# Mutating a minibinder against an Actinomadura guanylate cyclase domain protein

The starting design was an 83-residue minibinder that could not be placed with any certainty on its target, a guanylate cyclase domain-containing protein from Actinomadura. The target sequence may represent just one domain of that protein.

Target sequence: MMEADPTAEMSPSRRARRAVNVHPPDPVAMQREFGPSMHTTLLAVDIGSFGRLDRDDLAQLHVRRHMYQLLVESFEMTRLPWLDCHREDRGDGALIIAPPEVPATDFLDPLAHHLTAVLRRYNRLASDAARLRLRLAVHFGLVHRDAHGVAGRSLVHLFRLLEAPAFKRAFAGTGAELGLVVSDQLYQQACASGGLVDPAAYRSVRVNAKETKARAWSWFGH

Starting binder sequence: MKKSKEEIEKEIRELIEERTGLKVETVEFYESFFSNSYYVLAIDKNGIEYEIQVEESGKVLMPSDPDKNSKEIAEIIQEVLTR

The predicted pose of the binder on its target:
């Protein structure tokens, strides 16, 4: 058995993060003040049953801390540039906006599998009150920066995916550590790439988008 | 802004090591579409790592629930960015 702690295996990932930092994104995108926009991968994470009655404030803080530790670990296992992502804490979850040079499909496979694996490892030893189950929504779309932060219809859609009642009900019924919901366009792109996504593992789900229903796709990690 | 990124990084490193006694392994500047930030990796004598990332605005991006050392590091970074 490898005796080194997980941080020792993260050293190459830290060098990868430094390499990304050496080659920064397009300066024009970084200097636009008057409504600059970016088309990229958007992720939203939510902690299942965060407000359950057997969790007091300290337990909620501990569960949230572990969510971030596991997210960081899964990003590093996947060689995704955590430090280059824009991140906003939401109390019971997080919003993560990726740099546009990272392929969107990398946030489905292998990230979803790595996140599932680290959640399972953590949960093996966790008390019931400390158990972590995550919902993850992934969407590729346009976001805007303004003086007050991030904005855009894609973010609204992202959270509609995350909060879709059909998705939440399916997740609650599975016992899975991770529930993933993906926008239709990104799912179709991932399937067409001939890549690592297994279409048979996904189920369609309907999500309200403005005044219409949009198709999305769910996946559950063991 | 009158200080260079390199001067800010040096100041962050020096103050952290002076005030906390931790060894600073890395100080890096990160540019992004939304904001710029500084990342610090510090290590204690037992090899325990502390990772902190703070936006130029002073907003702490990582960690979300800092321990004592991480909080002190974040406050030092915030101080350098505001003076």
């Amino acid at each position: 058995m490898m005796e080194a702690d997980p941080t020792a295996e993260m050293s190459p990932s830290r060098r990868a993060r430094r390499a990304v930092n050496v080659h920064p994104p397009d300066p024009v995108a970084m200097q636009r003040e008057f409504g600059p926009s970016m088309h990229t991968t958007l992720l939203a994470v939510d902690i299942g049953s965060f407000g359950r009655l057997d969790r007091d404030d300290l337990a909620q803080l501990h569960v949230r801390r572990h969510m971030y530790q596991l997210l960081v670990e899964s990003f590093e296992m996947t060689r995704l540039p955590w430090l280059d992502c824009h991140r906003e804490d939401r109390g019971d979850g997080a919003l993560i906006i990726a740099p546009p040079e990272v392929p969107a499909t990398d946030f489905l496979d292998p990230l979803a599998h790595h996140l599932t694996a680290v959640l399972r490892r953590y949960n093996r030893l966790a008390s019931d009150a400390a158990r972590l189950r995550l919902r993850l929504a992934v969407h590729f779309g346009l976001v805007h920066r303004d003086a007050h932060g991030v904005a855009g219809r894609s973010l609204v859609h992202l959270f509609r995916l995350l909060e879709a009642p059909a998705f939440k009900r399916a997740f609650a019924g599975t016992g899975a550590e991770l529930g993933l919901v993906v926008s239709d366009q990104l799912y179709q792109q991932a399937c067409a790439s001939g890549g690592l996504v297994d279409p048979a593992a996904y189920r369609s789900v309907r999500v309200n988008a403005k005044e219409t229903k949009a198709r999305a796709w769910s996946w559950f990690g063991h | 802004m009158k200080k260079s990124k390199e001067e800010i990084e040096k100041e962050i490193r020096e103050l952290i090591e002076e005030r906390t006694g931790l060894k600073v392994e890395t100080v890096e500047f990160y540019e992004s579409f939304f904001s710029n930030s500084y990342y610090v990796l510090a290590i204690d004598k037992n090899g325990i790592e502390y990772e902190i990332q703070v936006e130029e605005s002073g907003k702490v991006l990582m960690p979300s629930d800092p321990d004592k050392n991480s909080k002190e590091i974040a406050e030092i970074i915030q101080e350098v960015l505001t003076r």

Every structure here was predicted, and every change in binding was computed from those structures rather than measured. In each trial, a script chose mutations and applied them to the best design so far.

## Trial 1: N36L

N36L ranked lower than the starting design and was dropped. It replaced a polar amide on the binder's second strand with a hydrophobic side chain of similar size. Neither version had a dependable position on the target, so contacts could not explain the difference.

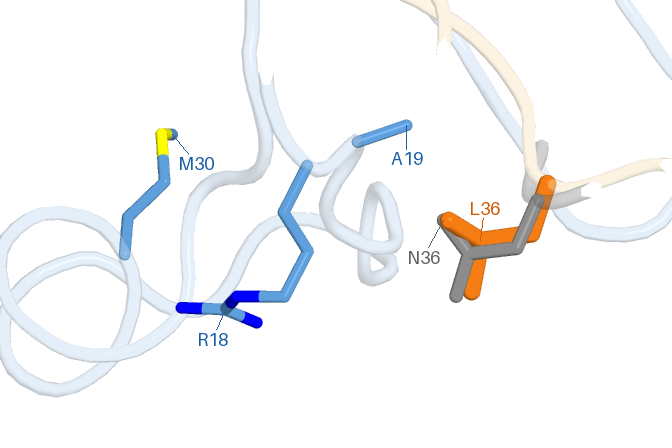
N36L is shown with the old side chain in gray, the new one in orange, and target residues Arg18, Ala19 and Met30 in blue. Dashes in these pictures mark polar contacts in a single prediction; the text goes by what most predictions agree on, which may be fewer bonds.

## Trial 2: S32N

S32N ranked far better and became the best design so far. The binder now took up a defined position, with Asn32, on its first strand, grazing target Asp84, Cys85 and His86. Asparagine reaches farther than serine and offers more hydrogen-bonding options, but such light contact hardly explained so large a gain. It may instead have favored a useful shape in the adjoining binder loop.

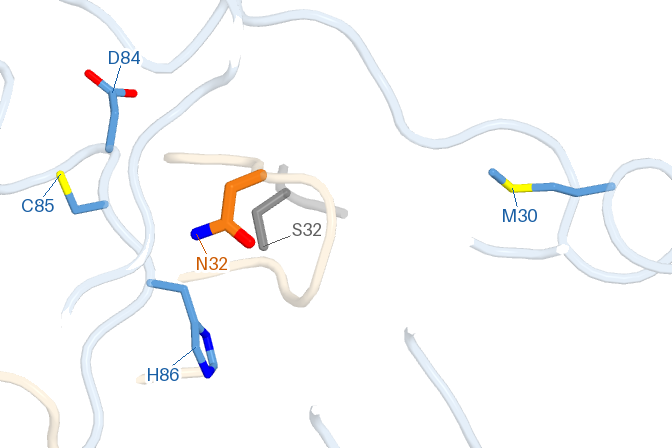
S32N is shown with target Met30, Asp84, Cys85 and His86.

## Trial 3: E28Y+Y30R+F33A

With E28Y+Y30R+F33A, the modelled interface deteriorated sharply, and the mutations were discarded. On the binder's first strand, Glu28 had made no consistent contact, whereas Tyr30 had rested against target Leu83 and Asp84. In the following loop, Phe33 had lain against target Pro36, Ser37, Met38 and Arg145, with a backbone hydrogen bond to that arginine. The variant had no reliable placement. Losing those rings was a plausible cause, though no single mutation could be blamed.

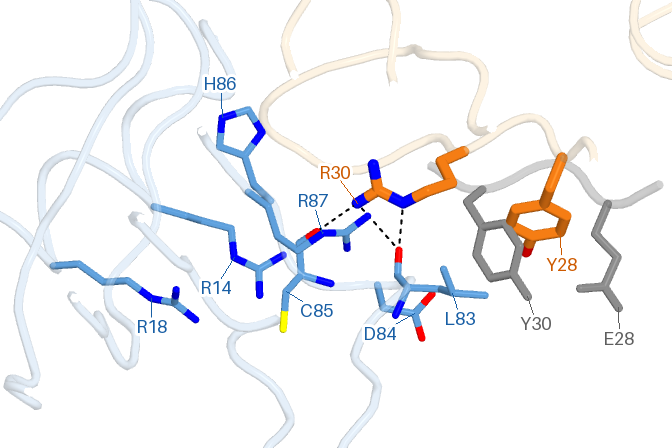
Y30R and E28Y are shown with target Arg14, Arg18 and Leu83 through Arg87.

## Trial 4: F33I

F33I ranked far worse and was not kept. Isoleucine left this binder loop position hydrophobic, yet the defined binding mode disappeared. Greasiness alone was apparently insufficient beside target Pro36 and Met38. A flat ring may have fitted better, or isoleucine's beta branch may have disturbed the backbone hydrogen bond to target Arg145.

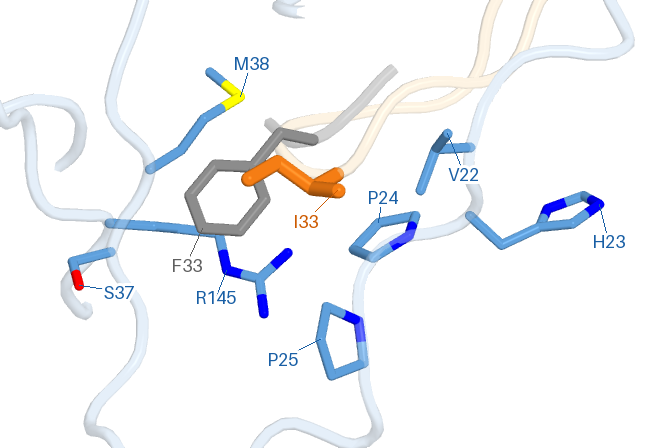
F33I is overlaid on the earlier pose, with target residues including Ser37, Met38 and Arg145.

## Trial 5: Y30W

Y30W was predicted to be very harmful, so the binder kept Tyr30. Its phenol ring had lain against target Leu83 and Asp84, but with tryptophan there the binder found no convincing position. The broader indole may have been too bulky, or the tyrosine hydroxyl may have mattered.

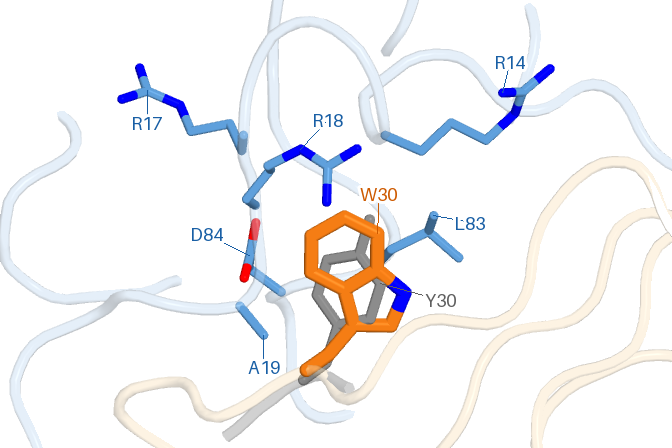
Y30W is overlaid on the earlier pose, with target residues including Leu83 and Asp84.

## Trial 6: F33Y

F33Y ranked far lower and was rejected. It added only a hydroxyl to the binder ring that sat against target Pro36, Ser37, Met38 and Arg145, yet the docking became uncertain. Burying a hydroxyl without a partner is costly, which could explain the loss. Together with the isoleucine result, this suggested a site sensitive to both shape and polarity.

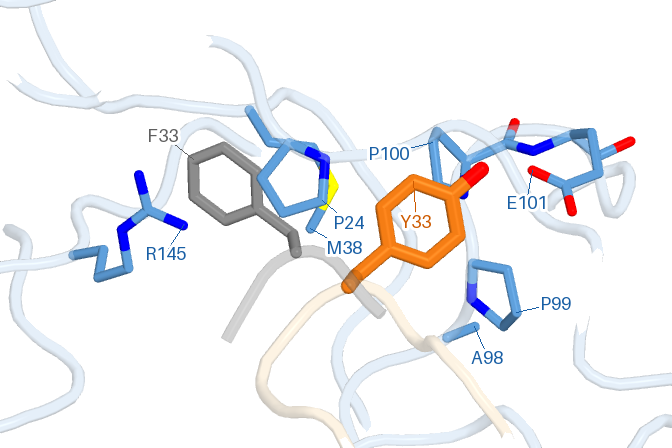
F33Y is overlaid on the earlier pose, with target residues including Pro24, Met38 and Arg145.

## Trial 7: Y39A+K59R+M62E

With Y39A+K59R+M62E, the modelled interface improved, and all three mutations joined S32N in the best design so far. On the binder's second strand, Ala39 retained the contact that tyrosine had made with target Leu83. In a binder loop, Lys59 had only brushed target Arg87, whereas Arg59 hydrogen-bonded to its backbone. Binder Met62 had skimmed target Trp82, Leu83 and Arg87, whereas Glu62 formed a salt bridge with Arg87. The binder also shifted, bringing its Leu61 against the same arginine.

Target Arg87 was thus engaged through backbone, charge and packing. That probably contributed to the gain, although the mutations were never tested separately.

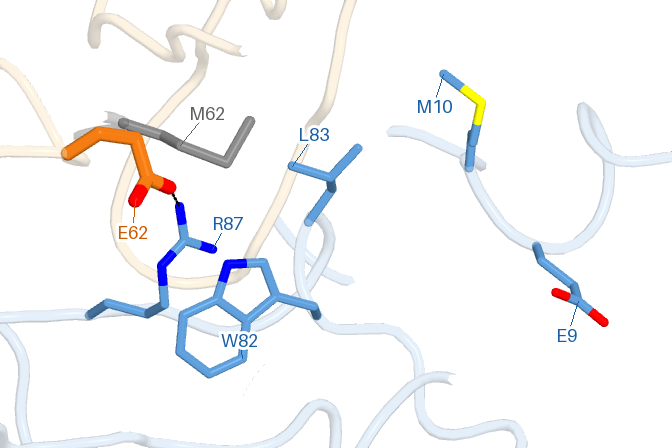
M62E is shown with target residues including Trp82, Leu83 and Arg87.

## Trial 8: N32Y

N32Y ranked far worse, and the binder retained Asn32. The asparagine had made only glancing contact with target Asp84, Cys85 and His86, but a tyrosine left the complex poorly defined. The ring may have crowded this spot. Smallness could not be the whole explanation, since serine had also ranked far below asparagine.

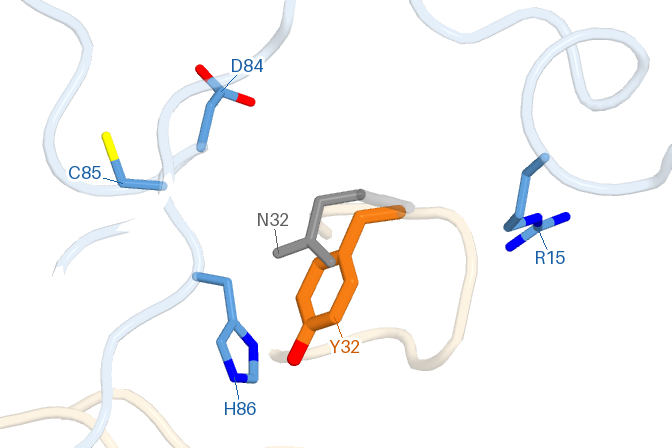
N32Y is overlaid on the earlier pose, with target Arg15, Asp84, Cys85 and His86.

## Trial 9: E55M

E55M was predicted to be strongly harmful and was dropped. Glu55, on the binder's third strand, had only just reached target His86, and the methionine variant could not be placed reliably. So faint a contact did not account for the loss, though the negative charge may have helped indirectly.

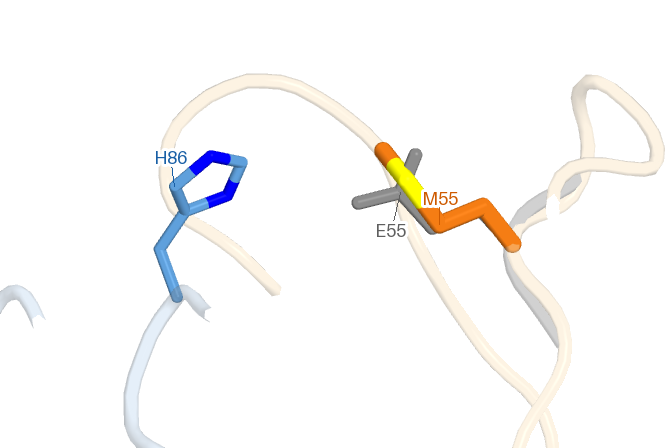
E55M is overlaid on the earlier pose, with target His86.

## Trial 10: F34Y

The modelled interface deteriorated badly with F34Y, which was rejected. Binder Phe34 had reached from its loop to target Met38, His86, Ile97, Val143, Arg145 and Val150. With tyrosine, no clear binding mode remained. These largely hydrophobic surroundings probably offered little compensation for stripping water from a hydroxyl.

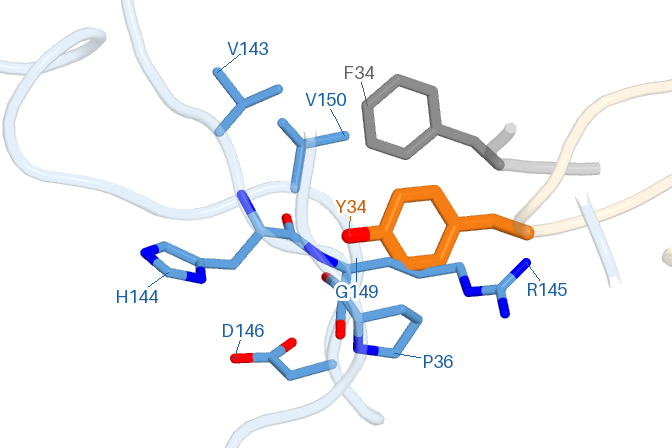
F34Y is overlaid on the earlier pose, with target residues including Val143, Arg145 and Val150.

## Trial 11: E51D

E51D ranked far lower and was set aside. Glu51, on the binder's third strand, had lightly touched target Leu83. Aspartate preserved the charge on a shorter side chain, yet the binder's position became doubtful. The contact explained little, but reduced reach or aspartate's poorer fit to strand geometry could have contributed.

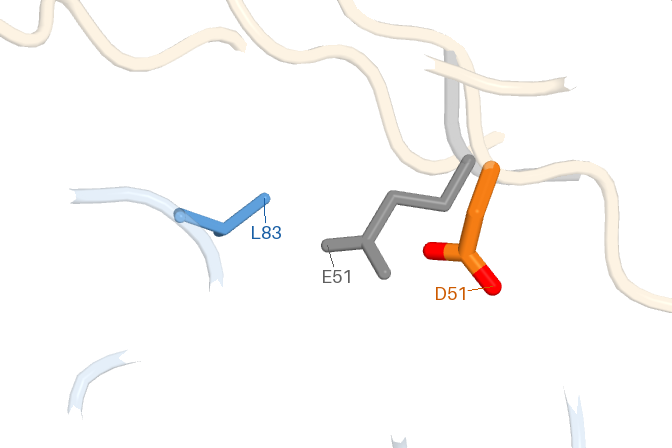
E51D is shown with target Leu83.

## Trial 12: P63A

P63A ranked far worse, so the proline stayed. Binder Pro63 had sat against target Asp89, whereas Ala63 made no lasting contact and the binder shifted. Proline both supplies a packing surface and restricts the backbone, and this loop may have depended on either property.

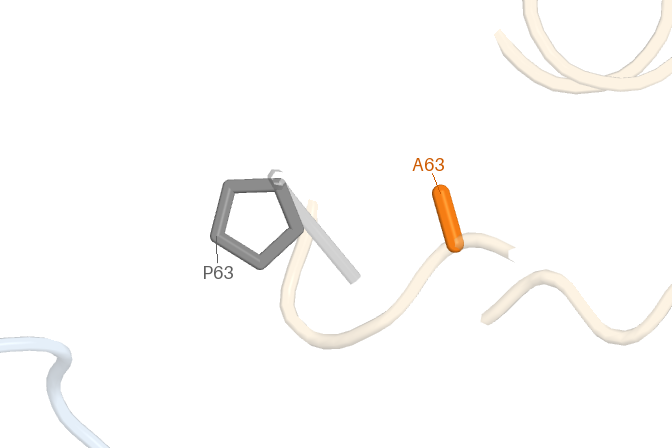
P63A is shown with the old binder overlaid on the new pose and no target residue near enough to draw.

## Trial 13: Y30G+E31W+D65V

Y30G+E31W+D65V was predicted to be very harmful and was discarded. On the binder's first strand, Tyr30 had covered target Leu83 and Asp84, while Glu31 had grazed Asp84. Binder loop residue Asp65 had leaned on target Leu61 and made a salt bridge and a backbone hydrogen bond with target Arg65. The variant had no trustworthy docking. Lost packing, added bulk, a more flexible strand and the missing charge were all possible causes.

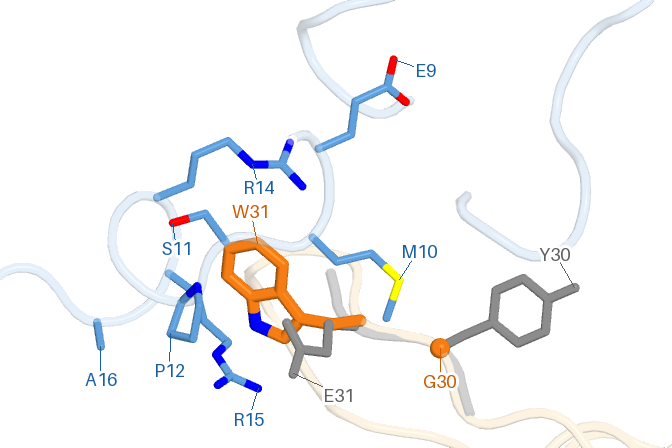
E31W and Y30G are overlaid on the earlier pose, with target residues including Glu9, Met10, Arg14 and Arg15.

## Trial 14: F33R+E55S+D65W

F33R+E55S+D65W ranked far lower and was not retained. It removed the binder's ring beside target Pro36, Ser37 and Met38, its carboxylate near target His86, and its salt-bridge partner for target Arg65. No settled arrangement emerged. A more positive binder may have suited this arginine-bearing surface poorly, but the individual effects could not be separated.

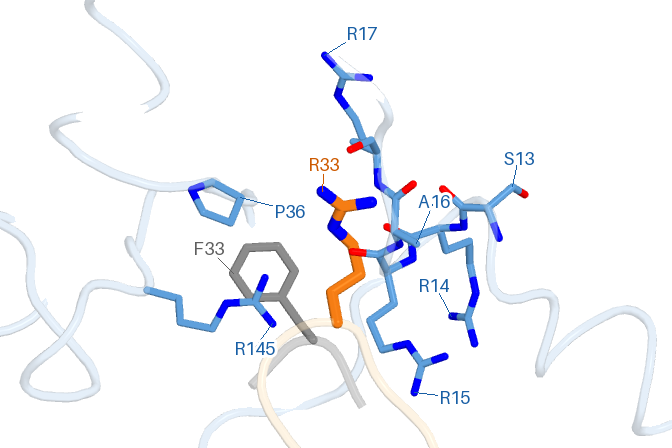
F33R is overlaid on the earlier pose, with target residues including Arg14, Pro36 and Arg145.

## Trial 15: Q53R

Q53R made the modelled interface deteriorate severely and was rejected. From the binder's third strand, Gln53 had hydrogen-bonded to target Arg87 and to the backbone of target Leu83. With arginine, the binder's placement was unresolved. Glutamine's amide can both donate and accept hydrogen bonds, whereas arginine's side chain only donates and might also have repelled target Arg87.

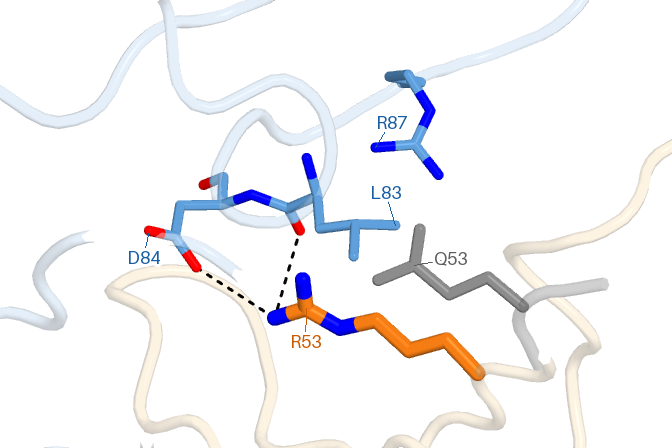
Q53R is shown with target Leu83, Asp84 and Arg87.

## Trial 16: Q53F

Q53F ranked far worse, leaving binder Gln53 in place. A phenyl ring could not reproduce the hydrogen bonds to target Leu83 and Arg87, and the complex again lacked a clear geometry. Since an uncharged replacement also fared badly, loss of the amide was the simplest explanation covering both trials.

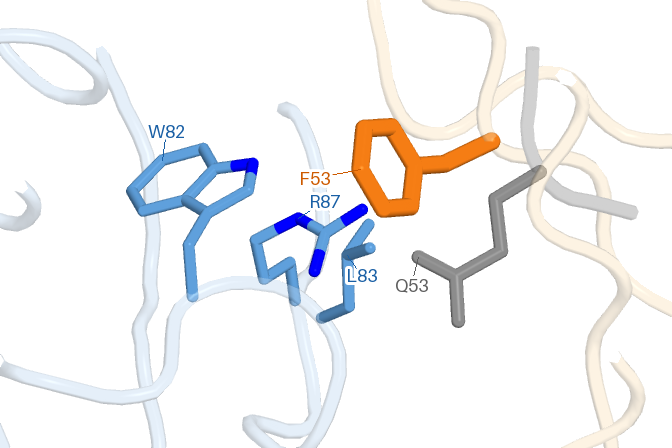
Q53F is overlaid on the earlier pose, with target Trp82, Leu83 and Arg87.

## Trial 17: F33W+R59E+D67N

F33W+R59E+D67N was predicted to be highly harmful and was dropped. All three mutations lay in binder loops. Tryptophan enlarged the ring that had fitted against target Pro36, Ser37 and Met38, and glutamate replaced the donor to the backbone of target Arg87. Binder Asp67 had made no persistent contact. The variant could not be docked convincingly, and which change was responsible remained open.

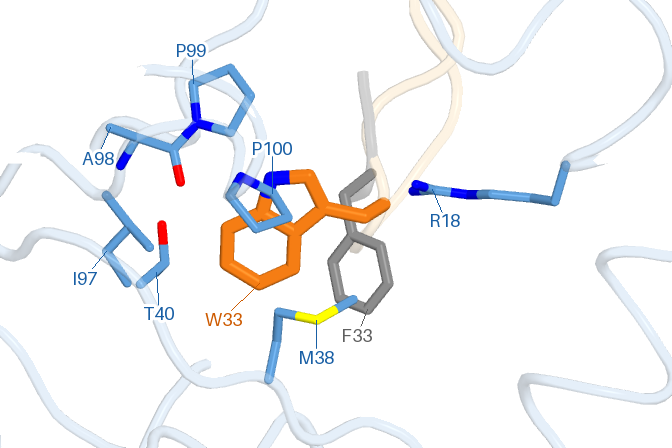
F33W is shown with target residues including Met38, Thr40 and Ile97.

## Trial 18: P66F

P66F ranked higher and was kept. Binder Pro66 had made no regular contact from its loop, whereas Phe66 lay against Arg64, Arg65 and Tyr68 in a target helix. An aromatic ring pairs well with tyrosine and with the flat guanidinium groups of arginines, which probably helped. The binder shifted, bringing its Pro63 against target Tyr68 and breaking the salt bridge between its Asp65 and target Arg65. The new packing apparently outweighed that loss.

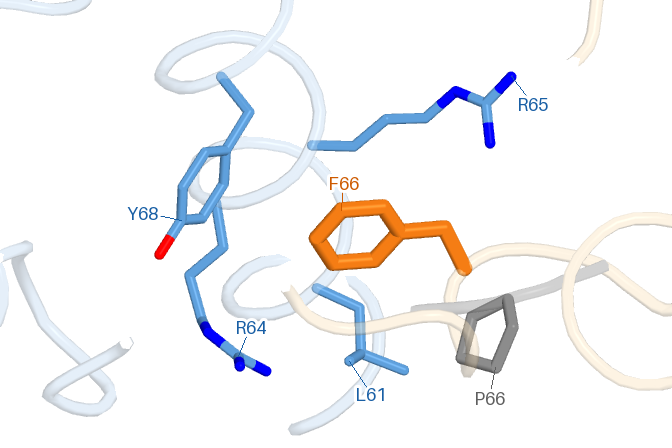
P66F is shown with target Leu61, Arg64, Arg65 and Tyr68.

## The final design

The best design overall carried S32N+Y39A+K59R+M62E+P66F. It ranked far better than the start and had a well-defined predicted interface.

Final binder sequence: MKKSKEEIEKEIRELIEERTGLKVETVEFYENFFSNSYAVLAIDKNGIEYEIQVEESGRVLEPSDFDKNSKEIAEIIQEVLTR

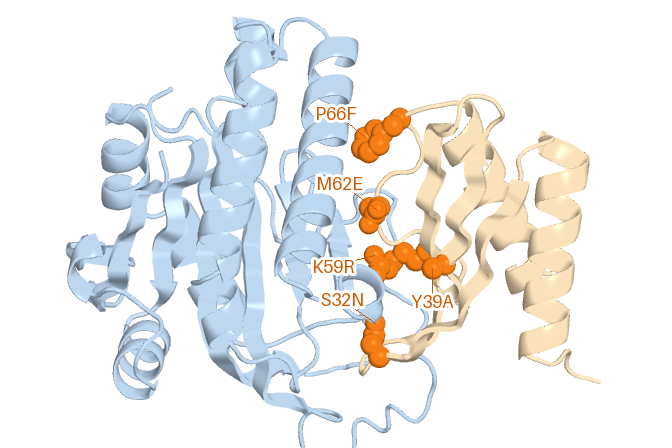
The final complex is shown with the target in pale blue, the binder in pale orange, and side chains that differ from the start as orange spheres.

## What this target wants from a binder

The predictions favored phenylalanine at binder positions 33 and 34, the first against target Pro36, Ser37, Met38 and Arg145, the second against target Met38, His86, Ile97, Arg145 and Val150.

Around target Leu83, they favored packing from binder Tyr30, Ala39 and Glu51, with the amide of binder Gln53 linking the backbone of that leucine to target Arg87. This arginine was also met by a hydrogen-bond donor, a hydrophobic side chain and an acid, supplied by binder Arg59, Leu61 and Glu62. The mutations at 39, 59 and 62 were supported only as a set. Farther along, the preferred binder residues were Pro63, against target Tyr68 and Asp89, and an aromatic Phe66, against target Arg64, Arg65 and Tyr68.

The predictions argued against adding a hydroxyl at binder position 33 or 34, putting isoleucine at 33, enlarging Tyr30, or giving up the amide at 53 or the proline at 63. They also favored keeping binder Asn32, Glu51 and Glu55, where the replacements tried were costly even though these residues made little contact with the target when tested.